What a nanobody needs to hold an aromatic patch on a cytochrome b5-like domain

The surface covered here is a patch of aromatic and greasy side chains with positively charged lysines around it. It belongs to a cytochrome b5 heme-binding domain-containing protein from a eukaryote, and the sequence shown may be only one domain of it. The binder is a nanobody, which reaches its target mainly through three loops, CDR1, CDR2 and CDR3. Numbers count straight along each chain as shown.

Target sequence: MEFTPAQLIQYNGTDPSKPIYVAIKGRVFDVTTGKSFYGPGGAYAMFAGKDASRALAKMSKNDDDVTPSLDGLTEKEMGVLSDWEKKFEAKYPVVGRVV
Starting nanobody: QVQLVESGGGLVQAGGSLRLSCAASGNISGDYAMGWYRQTPGSQRELVATIYAKNFGSAGNTNYVDSVKGRFTISGDNAKNTVYLQMSSLKPEDTAVYYCNLLVLDFKSGSFYDYWGQGTQVTVSS

Predicted complex (target, then binder):
């Protein structure tokens, strides 16, 4: 399934009837079972309904880093992002991609 | 390195109550959540309730599956590293093995892994 950023934000946990999604490298993960982290008030709620690629690469919870942009990332930071992508893939279903 | 010890399961009549406990021991570093999942034979484990560790002793950052909202309450005790599930108005559909879960998610360390208890049977008779 394909999601625009405007569609993706609808899955940020504010509507309890909807699943919670996080995008990583354009892949959309269903993180609903992690609701205590990604739901409203959770430690990583800033990622819900958004592409968290830059934030994961930089190991950052800063709202300004919650973007798909990989500009200026080092090889080490790109490796960290790939490691996080693998961890999410092992725990959460992939349900689509961002377009 | 983390052990989860569950207690409180058993047999109860419909409409009754049970309280599950799960004590966590060992070194827990980073952000984590604790919670309860349940499973019937032939099905996948289902999330029941979770609580973020910073909010043990408060209502913040708790999550419930819709079928238990208003009937089950998750809480924690930071001093004991223990999470509780108070189950009220129990229904035959609540019959399952209940598993305690501790999920570490810590971006600083890159940690992302689960610990599971052995499970405790809850049986609700009609």
């Amino acid at each position: 399934m394909e999601f625009t950023p405007a569609q993706l934000i609808q899955y940020n946990g504010t509507d309890p009837s909807k699943p919670i999604y996080v995008a990583i490298k354009g892949r959309v993960f269903d993180v609903t079972t992690g609701k205590s982290f990604y739901g409203p008030g959770g430690a990583y709620a800033m990622f819900a309904g958004k592409d968290a690629s830059r934030a994961l690469a930089k190991m950052s919870k800063n709202d300004d880093d919650v973007t798909p942009s990989l500009d200026g990332l080092t090889e080490k930071e790109m490796g960290v992002l790939s490691d996080w992508e693998k961890k999410f893939e092992a725990k959460y279903p992939v349900v689509g991609r961002v377009v | 390195q983390v052990q989860l010890v569950e207690s409180g399961g058993g047999l109860v009549q419909a409409g009754g109550s049970l309280r599950l406990s799960c004590a966590a021991s060992g070194n827990i570093s980073g952000d984590y959540a604790m919670g309860w999942y349940r499973q019937t034979p032939g099905s996948q484990r289902e999330l029941v309730a979770t609580i973020y560790a910073k909010n043990f002793g408060s209502a913040g950052n708790t999550n419930y599956v819709d079928s238990v909202k208003g009937r089950f309450t998750i809480s924690g005790d930071n001093a004991k590293n223990t999470v509780y599930l108070q189950m009220s108005s129990l229904k035959p559909e609540d019959t399952a093995v209940y598993y305690c879960n501790l999920l570490v998610l810590d971006f600083k360390s890159g940690s992302f892994y689960d610990y599971w208890g052995q499970g405790t049977q809850v049986t609700v008779s009609s």

In the starting model, CDR3 does most of the work. The binder's Leu105 and Phe107 sit among target Tyr44, Trp84 and their neighbors, while Phe112 lies against target Trp84, Lys87, Phe88, Lys91 and Tyr92. The binder's Asp114 forms a salt bridge with target Lys91. From CDR1, Asp31 hydrogen-bonds to target Tyr44. Structures and binding outcomes alike are a model's plausible estimates, and nothing here has been measured.

What happens with arginine in place of Leu105? This CDR3 leucine touches target Phe37, Tyr38, Tyr44 and Trp84, and its backbone hydrogen-bonds to Tyr44.
Prediction: predicted affinity is much lower, and the current lead stays as it is. The model finds no placement it trusts. A likely reason is that a charged side chain is poorly suited to such aromatic surroundings.

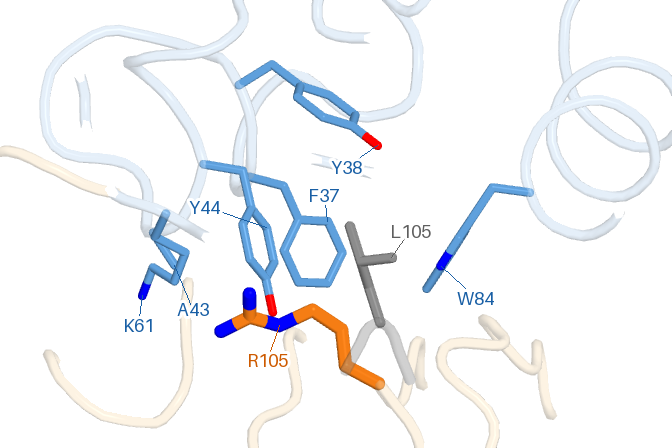
Close-up of arginine (orange) in place of Leu105 (gray), laid onto the earlier pose, with target residues including Phe37, Tyr44 and Trp84 in blue. Each close-up shows one of several predicted models, with close polar atoms joined by dashes; the text follows the consensus of the predictions, so the two can differ.

What if isoleucine stands in place of Leu103? This CDR3 residue rests against target Phe37.
Prediction: lower predicted affinity, so the current lead is kept. The binding pose is no longer reliable. Both side chains are greasy and equal in size, so the difference may lie in shape, though the contacts cannot confirm it.

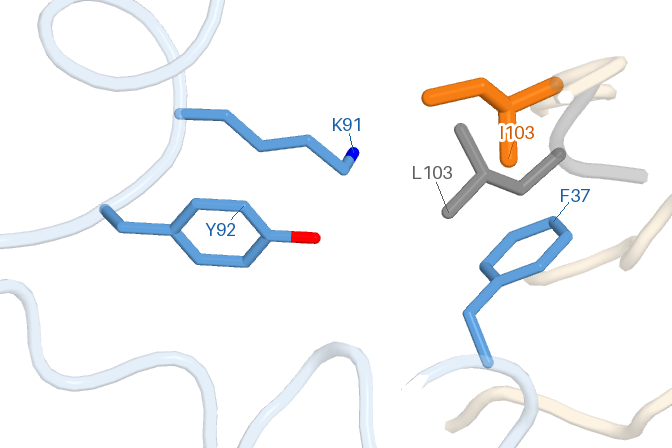
Close-up of isoleucine in place of Leu103, with target residues Phe37, Lys91 and Tyr92.

How does valine fare in place of Phe107? The CDR3 phenylalanine lies against target Tyr44, Phe47, Leu56 and Trp84.
Prediction: predicted affinity is higher, and this variant becomes the current lead. Val107 keeps all four neighbors, adds target Met59 and Ser60, and gains a backbone hydrogen bond to Tyr44. Elsewhere, the binder's Asn61 now touches target Ser36. Perhaps the smaller greasy side chain lets the surfaces settle closer.

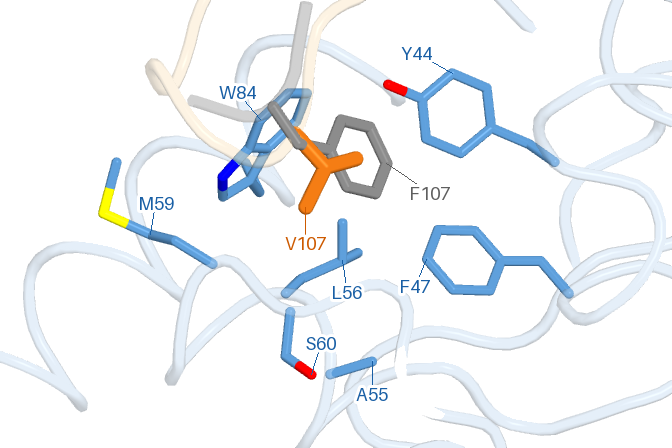
Close-up of valine in place of Phe107, with target residues including Tyr44, Leu56, Met59 and Trp84.

Could phenylalanine serve in place of Leu105? The leucine still touches target Phe37, Tyr38, Tyr44 and Trp84, with its backbone bonded to Tyr44.
Prediction: much lower predicted affinity; the current lead stands. Confidence in the pose is lost. Phenylalanine is greasy too, so its larger, rigid ring may simply not fit.

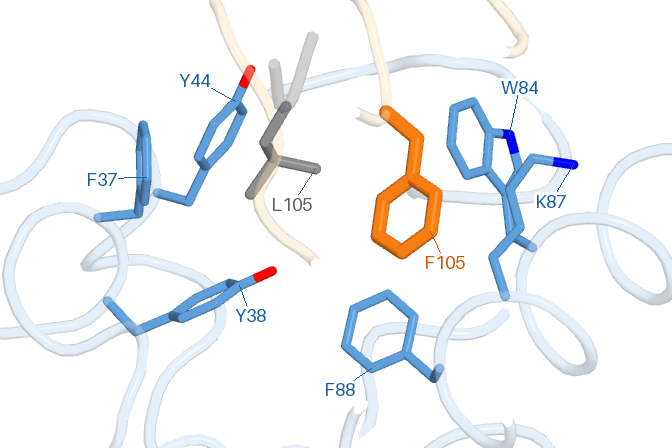
Close-up of phenylalanine in place of Leu105, with target residues including Phe37, Tyr44 and Trp84.

What do three changes do together: phenylalanine in place of Asp31, methionine in place of Leu105 and glutamate in place of Asp114? Asp31 hydrogen-bonds to target Tyr44, Leu105 sits in its aromatic surroundings, and Asp114 pairs with target Lys91.
Prediction: predicted affinity is much lower, and the current lead remains. No dependable pose emerges. The first change removes a negative charge and the other two alter side-chain shape or length, but the variant cannot show which one matters.

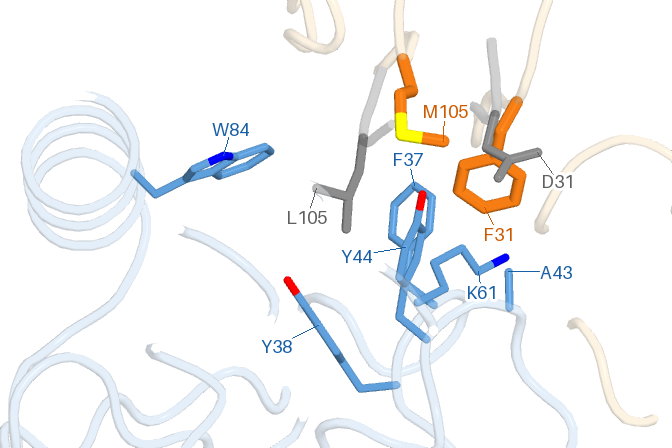
Close-up of methionine in place of Leu105 and phenylalanine in place of Asp31, laid onto the earlier pose, with target residues including Phe37, Tyr44 and Lys61.

What about leucine in place of Asp106? This CDR3 aspartate makes only slight contact with target Tyr44 and Trp84.
Prediction: the current lead is unchanged, because predicted affinity is much lower. The model cannot place this variant with confidence. So slight a contact does not explain so large a drop.

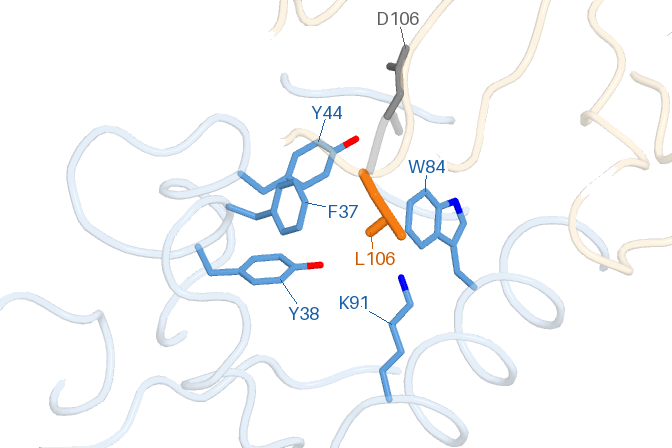
Close-up of leucine in place of Asp106, with target residues including Tyr44, Trp84 and Lys91.

What follows from isoleucine in place of Ala33, valine in place of Ile51 and tryptophan in place of Leu105? Ala33, in CDR1, touches target Phe37; Ile51, in CDR2, grazes target Ser36; Leu105 has the contacts already described.
Prediction: much lower predicted affinity, with the current lead retained. The pose becomes uncertain. Two of the changes add bulk, which may cause crowding, but their effects cannot be separated.

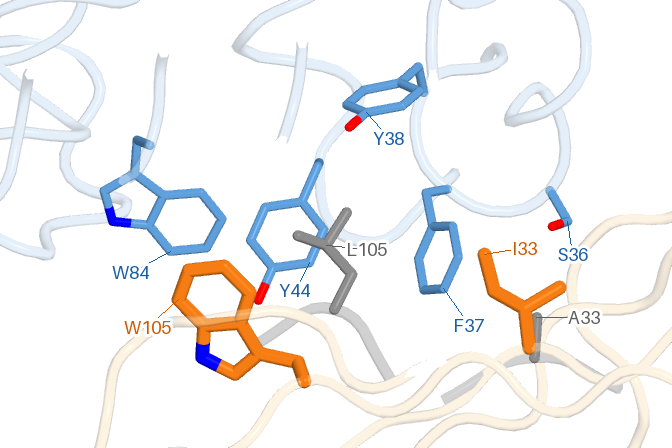
Close-up of tryptophan in place of Leu105 and isoleucine in place of Ala33, laid onto the earlier pose, with target residues including Ser36, Phe37 and Trp84.

Does the interface accept glycine in place of Ala33, phenylalanine in place of Leu103 and proline in place of Gly110? Ala33 touches target Phe37, Leu103 touches Phe37 and Lys91, and the backbone of Gly110, in CDR3, hydrogen-bonds to target Lys87.
Prediction: predicted affinity is much lower, so the current lead holds. No trustworthy pose is found. Proline lacks the backbone hydrogen that other residues carry and is stiff, which may contribute, but no single change can be blamed.

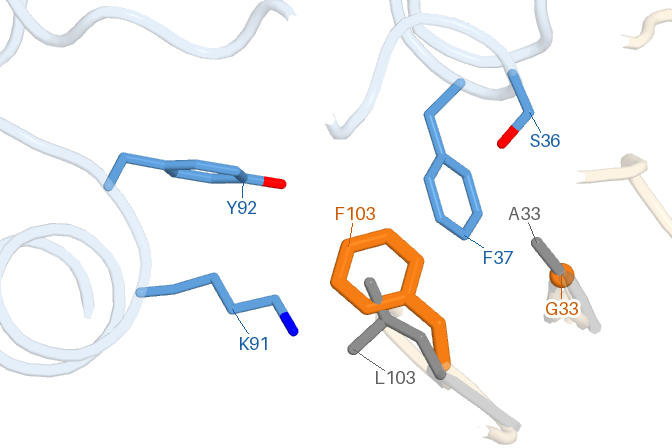
Close-up of phenylalanine in place of Leu103 and glycine in place of Ala33, laid onto the earlier pose, with target residues Ser36, Phe37, Lys91 and Tyr92.

What does glutamate do in place of Asp31? The CDR1 aspartate hydrogen-bonds to target Tyr44.
Prediction: higher predicted affinity, making this the current lead. Glu31 forms a salt bridge with target Lys61 and touches Ala43 and Tyr44, though the hydrogen bond to Tyr44 is no longer seen. The binder's Tyr52 also gains target Ser36. The longer acid probably reaches the lysine better.

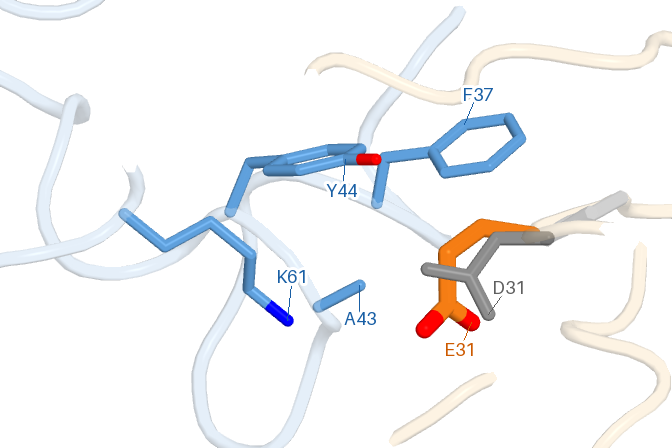
Close-up of glutamate in place of Asp31, with target residues Phe37, Ala43, Tyr44 and Lys61.

How do serine in place of Tyr52, isoleucine in place of Leu105 and tryptophan in place of Gly110 perform together? Tyr52, in CDR2, touches target Ser36 and Ala43; Leu105 sits among the aromatics; Gly110 bonds to target Lys87 through its backbone.
Prediction: predicted affinity is much lower, and the current lead stays. The model loses its secure pose. Serine gives up an aromatic surface while tryptophan adds great bulk, yet the share of each change is unknown.

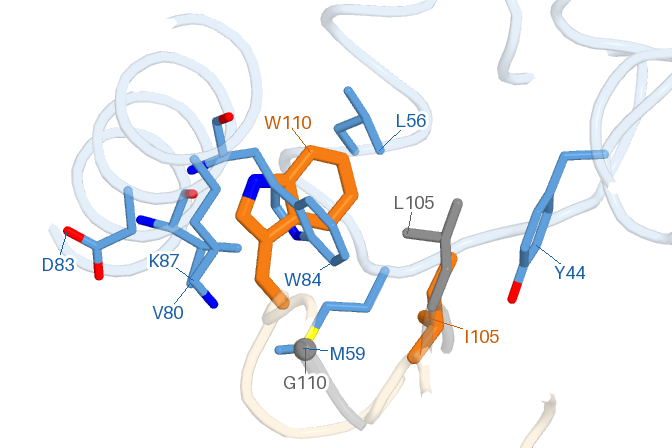
Close-up of tryptophan in place of Gly110 and isoleucine in place of Leu105, laid onto the earlier pose, with target residues including Tyr44, Trp84 and Lys87.

Can histidine work in place of Leu103? The leucine rests against target Phe37.
Prediction: predicted affinity is higher, and the histidine variant is the current lead. His103 touches both Phe37 and Lys91, and Val107 regains contact with target Ser60. Some contacts disappear: Glu31 with Ala43, Tyr52 with Ser36, and the Leu105 backbone bond to Tyr44. An aromatic yet polar ring may suit a spot between a phenylalanine and a lysine.

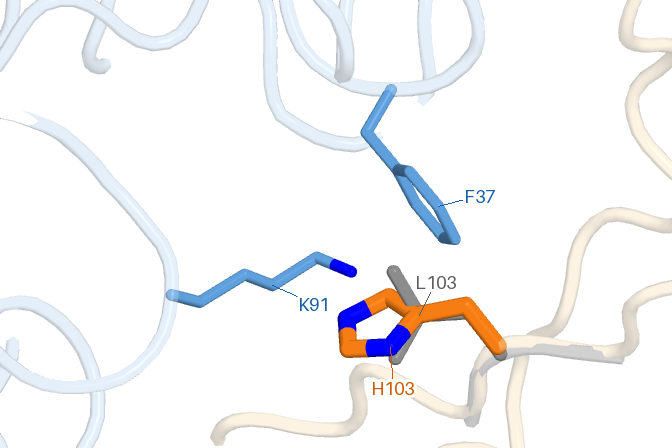
Close-up of histidine in place of Leu103, with target residues Phe37 and Lys91.

What if arginine replaces His103, alanine replaces Leu105 and isoleucine replaces Phe112? His103 touches target Phe37 and Lys91, Leu105 touches Phe37, Tyr38, Tyr44 and Trp84, and Phe112 covers Trp84, Lys87, Phe88, Lys91 and Tyr92.
Prediction: much lower predicted affinity; the current lead is kept. No convincing pose remains. Arginine brings positive charge toward a lysine, and the other two changes trim greasy surface, but the causes stay entangled.

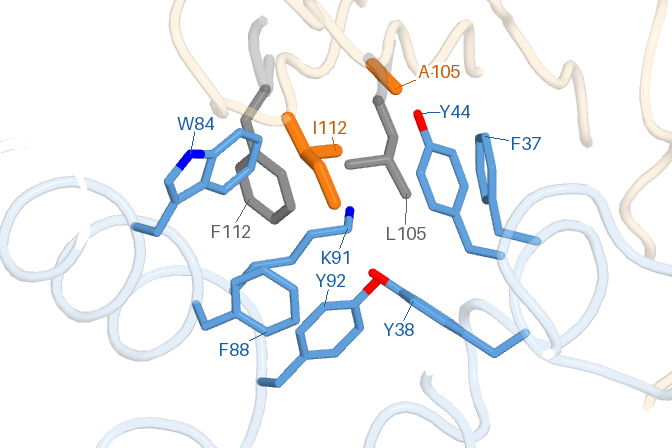
Close-up of isoleucine in place of Phe112 and alanine in place of Leu105, laid onto the earlier pose, with target residues including Phe37, Trp84 and Phe88.

Does arginine in place of Ser109 matter? This CDR3 serine just grazes target Met59.
Prediction: predicted affinity is about the same, so the current lead keeps its serine. Arg109 also only grazes Met59, which fits the lack of any clear effect.

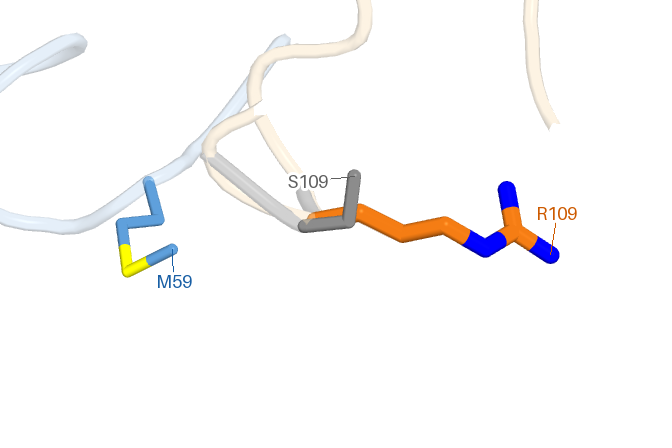
Close-up of arginine in place of Ser109, with target residue Met59.

What does isoleucine do in place of Tyr32? This CDR1 tyrosine has only a light contact with target Phe37.
Prediction: predicted affinity is lower, and the current lead remains. Ile32 touches Phe37 just as lightly, but the surroundings shift. Glu31 gains Phe37 and Ala43 yet loses its salt bridge with target Lys61, Thr50 loses a hydrogen bond to target Ser36, and Tyr52 loses Ala43. Tyr32 may matter mostly through its support of these neighbors.

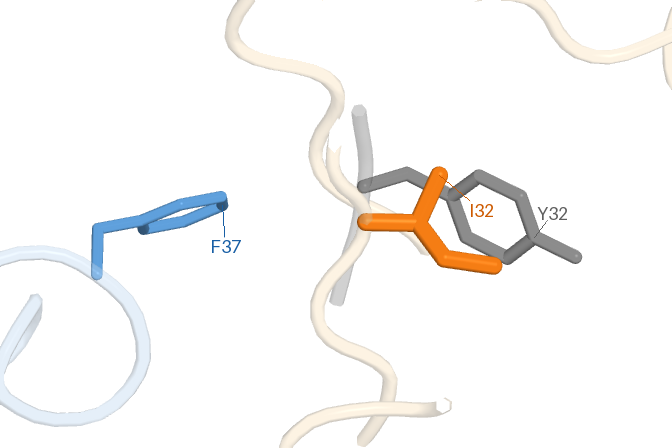
Close-up of isoleucine in place of Tyr32, with target residue Phe37.

What comes of glutamine in place of Ile51, arginine in place of Lys108 and arginine in place of Ser109? Ile51 grazes target Ser36, Lys108 lies against target Lys61, and Ser109 grazes Met59.
Prediction: higher predicted affinity, and all three changes carry forward in the current lead. The direct contacts barely alter, and Arg108 still places like charge near Lys61. Tyr52 regains Ser36, while Asn61 loses a backbone hydrogen bond to it. Arginine at 109 shows no clear effect alone, so the gain may come from the other changes or the combination; the contacts do not settle it.

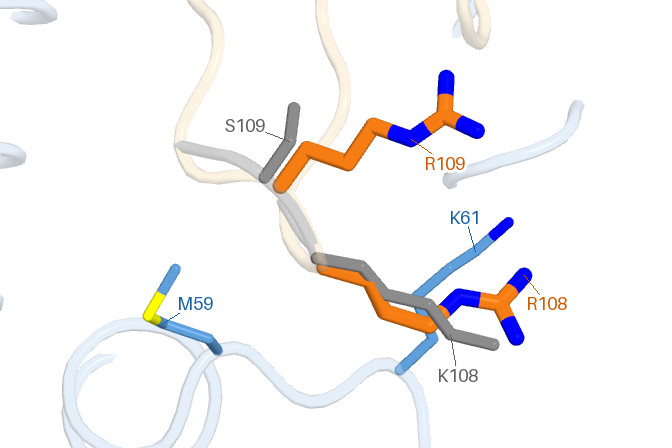
Close-up of arginine in place of Lys108 and arginine in place of Ser109, with target residues Met59 and Lys61.

Is proline acceptable in place of Arg109? The arginine only grazes target Met59.
Prediction: predicted affinity is much lower, and the current lead stands. The pose is no longer credible. With so little contact to lose, proline's stiffness within the loop is a plausible cause.

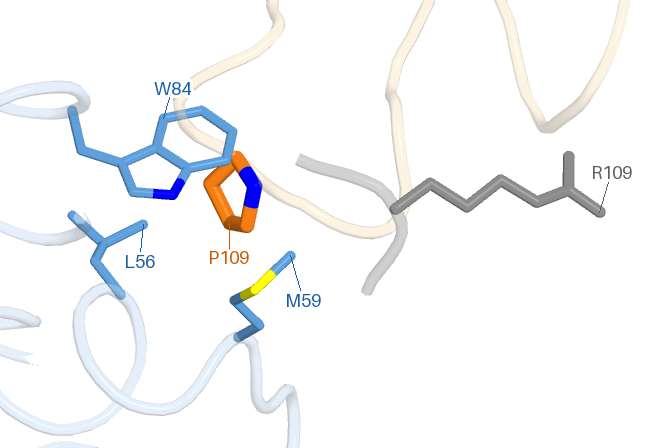
Close-up of proline in place of Arg109, laid onto the earlier pose, with target residues Leu56, Met59 and Trp84.

How does glutamate compare in place of Asp114? The aspartate, in CDR3, forms a salt bridge with target Lys91.
Prediction: much lower predicted affinity, so the current lead is retained. The salt bridge survives, but Val107 loses target Ser60 and Phe112 loses Phe88. The longer side chain may disturb the nearby fit, though these small losses hardly account for the size of the drop.

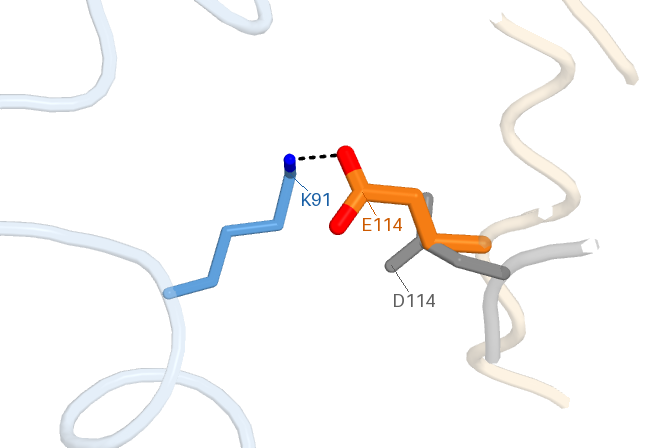
Close-up of glutamate in place of Asp114, with target residue Lys91.

The best design overall is therefore the lead with Glu31, Gln51, His103, Val107, Arg108 and Arg109. Its predicted affinity is much higher than the starting design's, and its modelled pose is confident.

Final nanobody: QVQLVESGGGLVQAGGSLRLSCAASGNISGEYAMGWYRQTPGSQRELVATQYAKNFGSAGNTNYVDSVKGRFTISGDNAKNTVYLQMSSLKPEDTAVYYCNLHVLDVRRGSFYDYWGQGTQVTVSS

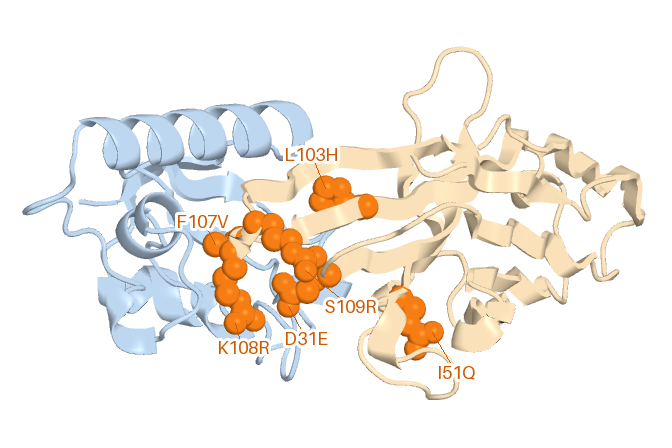
The whole final complex, with the target pale blue, the binder pale orange and the side chains that differ from the start as orange spheres.

What does this target want from a binder? The predictions favor a greasy CDR3 core that fits closely. Leucine at 105 belongs among target Phe37, Tyr38, Tyr44 and Trp84: arginine and phenylalanine each fail there alone in the model, and every combination that replaces it also falls. At 107, compact valine is preferred to phenylalanine. At 103, histidine is favored over leucine, and isoleucine does worse than leucine; phenylalanine and arginine appear only in combinations, so their own effects are open.

Charge matters at the edges. Glutamate at 31 suits target Lys61, whereas at 114 aspartate is the better partner for Lys91. An acid of the right length is thus favored at each place. Phe112 offers a broad aromatic surface to Trp84 and Phe88, Gly110 offers its backbone to Lys87, and Ala33 and Tyr52 touch Phe37. Keeping these four is the cautious choice, since they are replaced only alongside other changes.

Light contact does not make a position free to vary. The predictions favor keeping Tyr32 and Asp106, and avoiding proline at 109, where serine and arginine score alike in the one direct comparison. The benefit of Gln51 and Arg108 remains unassigned, so it is no argument for placing more positive charge beside Lys61.